# Side-chain changes in a minibinder against a DUF4738 protein

A tryptophan sits on one strand of the target, a DUF4738 domain-containing protein from Flavobacteriaceae. The starting 69-residue minibinder lays its first helix against this tryptophan and pairs its first strand with another target strand.

Target sequence: MKNFLGVLFVIAVVCFSCDGRQTKKESLQKAVSEFNLKAVPIPTITHSPEAYTEIVTDTLIANIVKVHIKNYTLKDAQILVPTSVPGRQHYQRVFESEILITTATKNILHTHISAQHFRAIDSDPFWDHATLQHTWVNQELSSLEDITLDISFMNPLTSAFKLYRMSINAQGQQTLTRIEERS

Starting binder: MSEIDRNFLAYLFRRFRQFRRARNFKTSVRFRHELPDGNSIYFYADFDGDDDDDYDSIRRFIAEFRRRR

Predicted structure:
């Protein structure tokens, strides 16, 4: 049910960006142009996030296994996102993930997650403009013997997403599965 | 413009709610956002399984991020 509402929102935004928005877009563009002739300049290039951003999650499982996940923006990789205002360019910064799983005496896994790597295993056009959304520990499926991570990617042009699940055993062997969000 | 950032962070923190269900899991979250002047915005939150504290920690984190954006 909840995903159904999210899907409807995405579809509605795409539909409004097509034809109906062109006429309203022209009216808005004219008003903005007249405002710019009379007011301070409006920024033409923006980013989301505006600068380097990182989110680090440290999860300690049963006081024994530590899962360290760093999700961070790349310096020089970004995705041009369509806007309704001509002359403006908006960019989504690309995120990637660094994962370190340890115990007090052992490094179980040190790996890196990127949309670029996942593009090699999936030929879908989704990957032409995709970024990591985030990586997190799935606590319901995780144990000391089998650590499970959920990995989400997003295409900001279509607002579509892809979900993967990575299972890691105590020896650092990993299995990757695509999770289907809809039928 | 910043709507994508807010929605992205809100989505992430909705996922963090699941951390409150398992007593054998202790999770901390650190956020860093660099500013053009070379300083950074920092946020830190611990999730220890107390539902009210976990929810308030997420709300404070989102609110502080919005204030700086």
């Amino acid at each position: 049910m909840k995903n159904f509402l999210g899907v409807l929102f995405v579809i509605a935004v795409v539909c409004f960006s097509c034809d109906g928005r062109q006429t309203k877009k022209e009216s808005l563009q004219k008003a903005v142009s007249e405002f710019n002739l009379k007011a301070v300049p409006i920024p033409t290039i923006t980013h989301s996030p505006e600068a380097y951003t990182e989110i680090v999650t440290d999860t300690l499982i049963a006081n024994i296994v530590k899962v360290h996940i760093k999700n961070y923006t790349l310096k020089d990789a970004q995705i041009l996102v369509p806007t309704s205002v001509p002359g403006r360019q908006h960019y989504q910064r690309v995120f990637e993930s660094e994962i370190l799983i340890t115990t007090a005496t052992k490094n179980i896994l040190h790996t890196h997650i990127s949309a670029q790597h996942f593009r090699a295993i999936d030929s879908d056009p989704f990957w032409d403009h995709a970024t990591l959304q985030h990586t997190w520990v799935n606590q319901e499926l995780s144990s000391l013997e089998d650590i499970t991570l959920d990995i989400s990617f997003m295409n900001p042009l279509t607002s579509a997403f892809k979900l993967y699940r990575m299972s890691i055993n105590a020896q650092g062997q990993q299995t990757l599965t695509r999770i289907e969000e809809r039928s | 413009m910043s709507e994508i950032d807010r929605n992205f962070l809100a989505y992430l923190f909705r996922r963090f709610r699941q951390f409150r269900r398992a007593r054998n899991f202790k999770t901390s979250v650190r956020f860093r956002h660099e500013l053009p002047d070379g300083n950074s915005i920092y946020f830190y939150a611990d999730f220890d399984g107390d539902d009210d504290d976990d929810y308030d920690s997420i709300r404070r984190f989102i609110a502080e991020f919005r204030r700086r954006r």

Every structure and binding verdict here is computed, not measured. Each candidate is compared with the current lead, initially the starting binder, and only an improvement is carried forward. Residues belong to the binder unless marked as the target's.

## Met1 to Gln, Ser28 to Lys

What happens to binding with these changes?

Prediction: It stays put. Neither residue at position 1 holds a steady contact. Strand position 28 hydrogen-bonds to target Asp58 through its backbone, which lysine does as readily as serine.

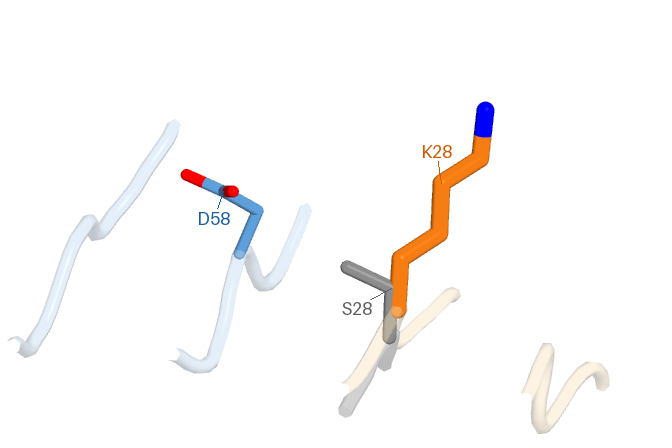
Ser28 to Lys beside target Asp58, with the old side chain gray, the new orange and the target blue. Throughout, dashed lines are the polar contacts of just the one model drawn; the discussion ignores those that don't recur across predictions.

## Met1 to Leu, Phe19 to Ser

Keep or toss, binding-wise?

Prediction: Either; binding is about the same. Position 1 stays free, and helix position 19 only grazes target Gln139, with or without its ring.

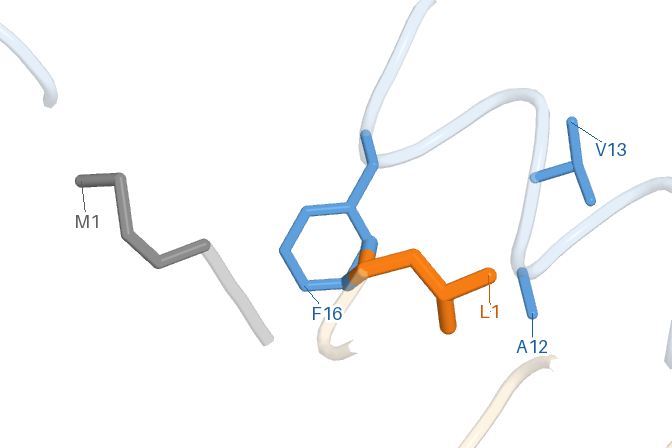
Met1 to Leu, with target Ala12, Val13 and Phe16.

## Phe25 to Met, Arg30 to Asn

Do these strand changes help or hurt?

Prediction: Neither. Methionine, long and nonpolar, preserves the ring's packing on target Thr59, Ile61, Gln139 and Ser142. Asn30 gives up a salt bridge to target Asp58 and packing on target Val56, but keeps the backbone bond to that valine.

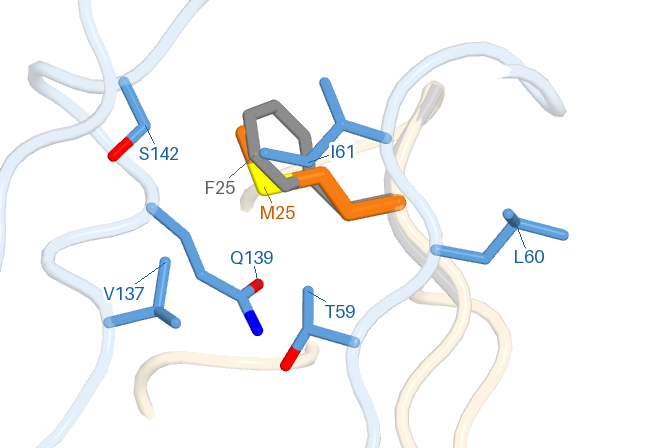
Phe25 to Met among target Thr59, Ile61, Gln139 and Ser142.

## Tyr11 to Leu, Lys26 to Thr

What affinity change is expected?

Prediction: None to speak of. Helix position 11 leaves target Gln133 and His134. Thr26 loses lysine's hydrogen bond to target Asn63 but retains backbone pairing with target Leu60. Those side-chain contacts seem dispensable here.

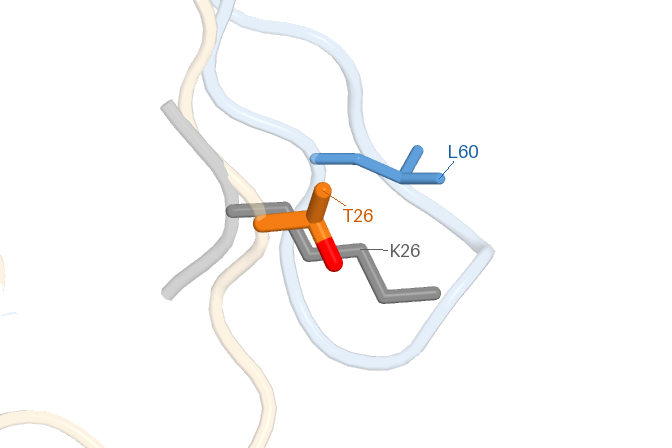
Lys26 to Thr beside target Leu60.

## Phe25 to Tyr, Val29 to Ile

How does binding respond?

Prediction: It holds steady. Tyr25 leaves target Thr59 but adds hydrogen bonds to the backbone of target Gln139 and Ser142, while the larger Ile29 reaches target Thr57. The pose shifts and Arg21 loses its salt bridge to target Glu140, perhaps offsetting the gains.

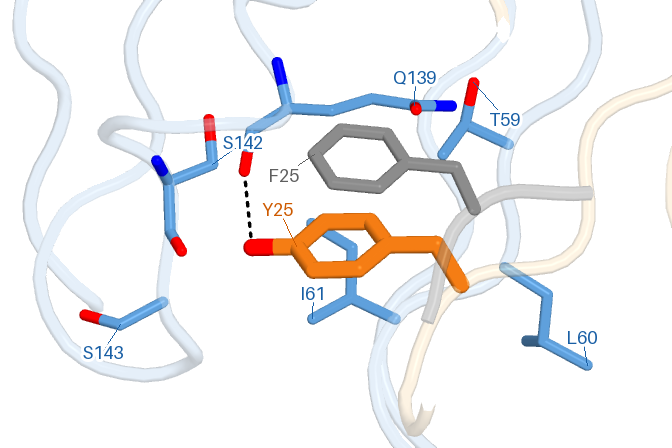
Phe25 to Tyr near target Ile61, Gln139 and Ser142.

## Glu34 to Tyr, Arg69 to Tyr

For binding, keep or toss?

Prediction: Either will do. Tyr34 reproduces glutamate's packing and backbone bond with target Tyr52, and terminal position 69 stays unengaged. Salt bridges to target Glu54 and Glu140 disappear elsewhere without evident cost.

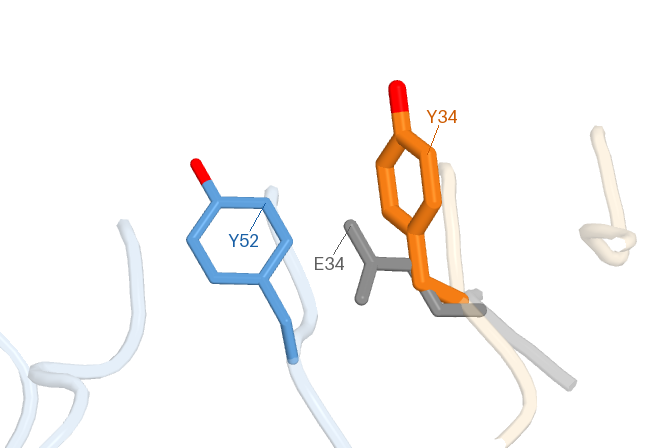
Glu34 to Tyr beside target Tyr52.

## Leu12 to Ala, Phe31 to Asp

Does this pair help or hurt?

Prediction: It hurts. Phe31 packs on target Thr53 in the current lead, while helix residue Leu12 has no steady target contact. The candidate cannot be placed reliably, so any explanation is tentative: aspartate may suit the ring's spot poorly, or alanine may weaken the binder's fold.

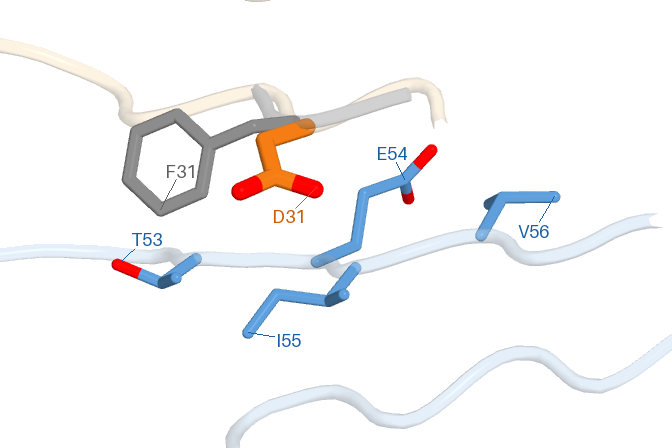
Phe31 to Asp, with target Thr53 through Val56.

## Phe19 to Ser, His33 to Gln

What is the expected effect on affinity?

Prediction: An increase, making this the current lead. Ser19 is clear of the target. Gln33 keeps histidine's hydrogen bond to target Thr53 but sheds packing on target Glu50 and Ala51. The pose shifts, bringing Val29 onto target Thr57. Ser19's earlier neutral showing hints at Gln33, but neither change is isolated and the contacts offer no clear cause.

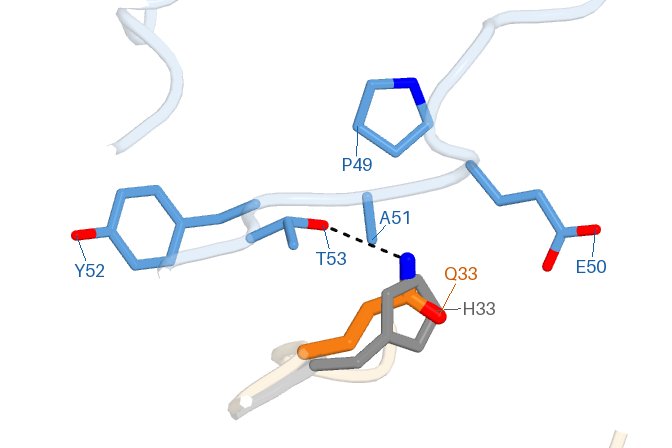
His33 to Gln beside target Glu50, Ala51 and Thr53.

## Glu3 to Ala, Arg32 to Tyr

What do these changes do to binding?

Prediction: Very little. Ala3, in the first helix, loses packing on target Ser48, Gln92 and Met154. Uncharged Tyr32 forfeits the salt bridge to target Glu54, yet preserves the backbone bond and packs on target Tyr52 and Glu54.

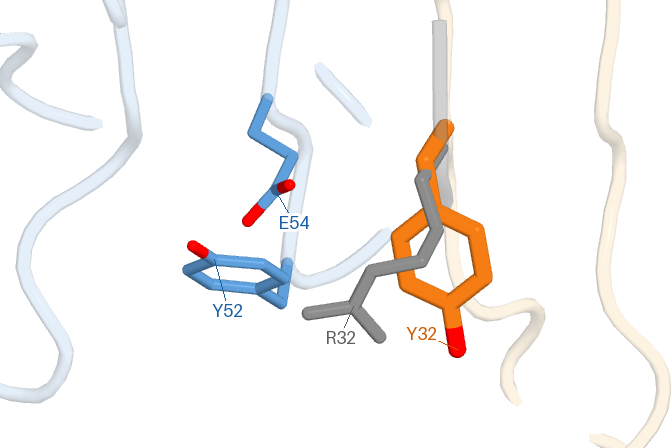
Arg32 to Tyr beside target Tyr52 and Glu54.

## Gln18 to Asp, Phe31 to Gln

Is this one to keep or toss?

Prediction: Toss; binding worsens. Helix position 18 only brushes target Gln139 before and after. Gln31 still meets target Thr53 and Ile55, but a polar amide probably covers them less well than a ring. Val29 also leaves target Thr57. Either change could be responsible.

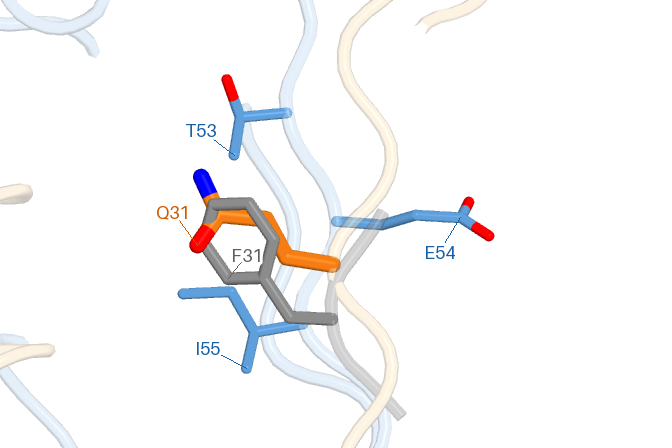
Phe31 to Gln against target Thr53 and Ile55.

## Tyr55 to Lys

Does this change in the second helix help or hurt?

Prediction: Neither. Tyrosine only skims target Lys24, and lysine makes no steady contact, so there seems little to lose.

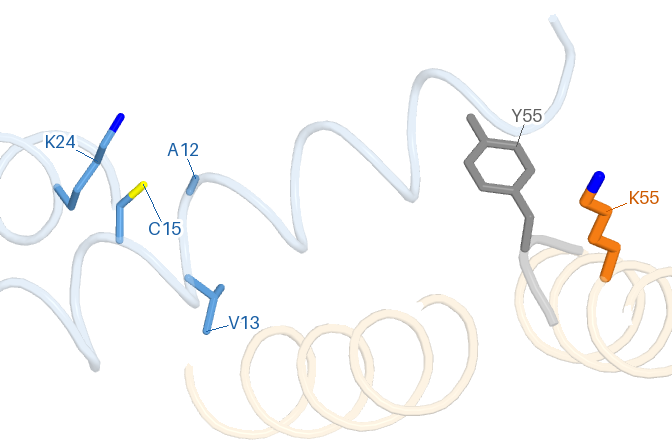
Tyr55 to Lys, with target Ala12, Val13, Cys15 and Lys24.

## Arg30 to Tyr, Gln33 to Val

Which way is affinity expected to move?

Prediction: Down. Tyr30 keeps the backbone bond to target Val56 and adds packing there. Val33 has no polar side chain and loses the hydrogen bond to target Thr53, a plausible cause, though not an isolated one.

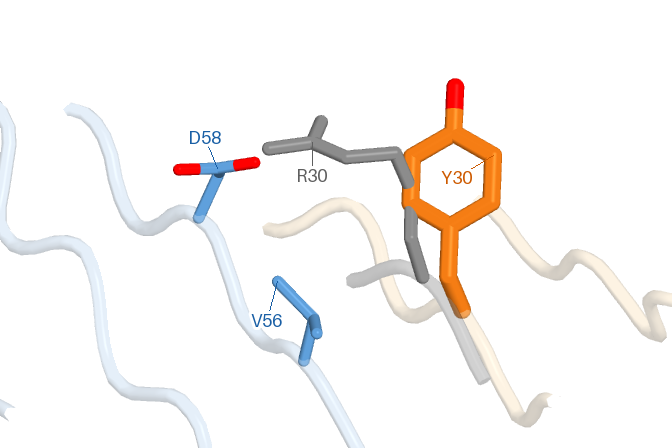
Arg30 to Tyr near target Val56 and Asp58.

## Ser28 to Lys, Phe31 to Tyr

What happens to binding here?

Prediction: It increases, and this candidate becomes the current lead. Lys28 keeps the backbone bond to target Asp58, and Tyr31 keeps a ring on target Thr53 and Ile55. The pose shifts, but these unchanged contacts do not explain the gain. Lys28 appeared earlier in a neutral pair, which points toward Tyr31 without settling it.

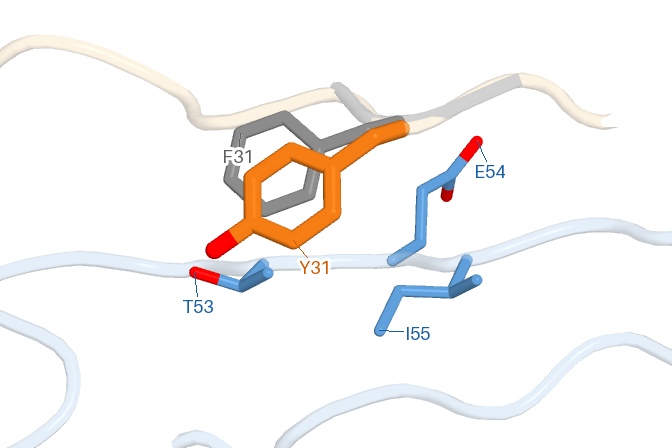
Phe31 to Tyr against target Thr53 and Ile55.

## Phe8 to Ser

Keep or toss, as far as binding goes?

Prediction: Toss; binding weakens. From the first helix, Phe8 packs on target Ile55 and Trp136. Serine trades this for a hydrogen bond to the backbone of target Gln133. Leu12 moves onto the target tryptophan, but apparently neither contact replaces the ring's nonpolar cover.

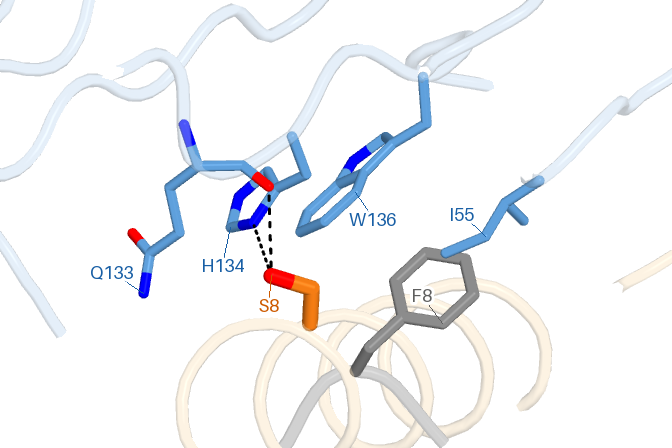
Phe8 to Ser near target Ile55, Gln133 and Trp136.

## Phe16 to Tyr

Does the added hydroxyl help or hurt?

Prediction: It helps greatly, and this becomes the current lead. Phe16 packs on target Gln139, whereas Tyr16 lies on Leu28 in a target helix. Ile4 and Asn7 gain packing on target Gln133, and Asn7 hydrogen-bonds to target His134. The hydroxyl shows no bond to the target, so the benefit probably comes from reseating the first helix.

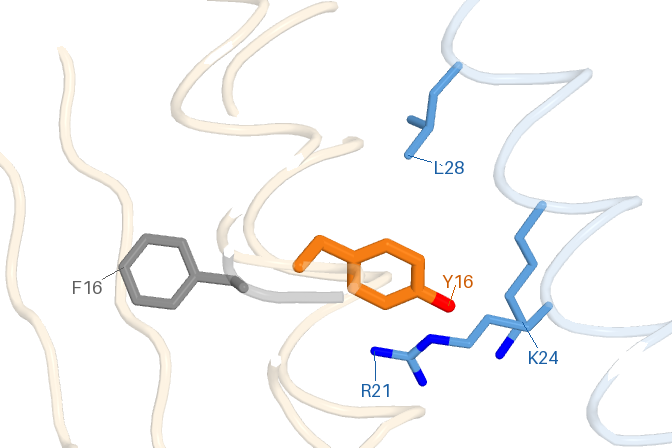
Phe16 to Tyr, with target Arg21, Lys24 and Leu28.

## Glu3 to Ala, Phe25 to Val

What affinity change is expected for this pair?

Prediction: A large decrease. Ala3 loses a hydrogen bond to target Gln133 and packing on target Met154, and Ile4 leaves both. Val25 keeps target Gln139 but misses target Ile61 and Ser142, which the longer phenylalanine, methionine and tyrosine all reach. Ala3 was tolerated earlier, but with different contacts at stake, so both changes may contribute.

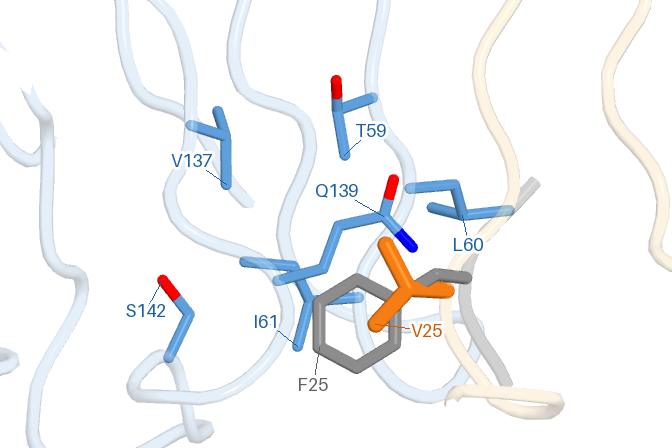
Phe25 to Val near target Ile61, Gln139 and Ser142.

## The resulting design

The best design carries Phe16 to Tyr, Phe19 to Ser, Ser28 to Lys, Phe31 to Tyr and His33 to Gln. It is predicted to bind far better than the start, with a confidently modelled interface.

Final binder: MSEIDRNFLAYLFRRYRQSRRARNFKTKVRYRQELPDGNSIYFYADFDGDDDDDYDSIRRFIAEFRRRR

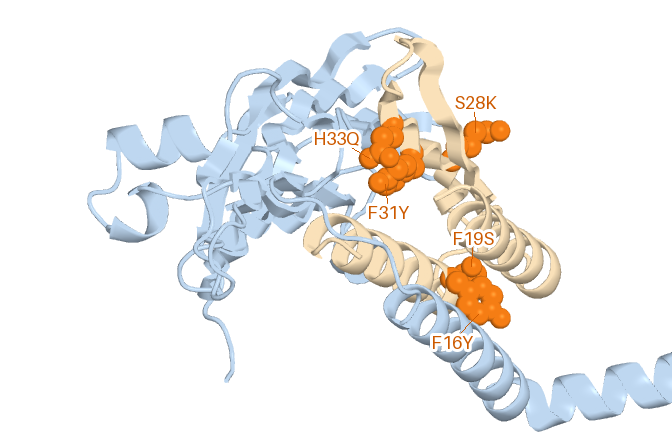
The final complex, with the target pale blue, the binder pale orange and the changed side chains as orange spheres.

## What this target wants

The predictions favor a binder whose backbone pairs with the target from Tyr52 to Ala62. The even positions from 24 to 34 supply these bonds, which survive every substitution modelled there.

In the first helix, single changes give the clearest evidence: a ring at position 8 against target Ile55 and Trp136, and tyrosine at 16 against target Leu28.

Along the strand, paired changes suggest a long or aromatic side chain at 25 to reach target Ile61, an aromatic at 31 over target Thr53 and Ile55, and a hydrogen-bonding side chain at 33 for target Thr53.

The predictions disfavor serine at 8 and, less certainly, valine at 25 or 33 and aspartate or glutamine at 31. Ala12, Asp18 and Tyr30 appear only in weaker pairs, and shortening Glu3 is risky once it bonds to target Gln133.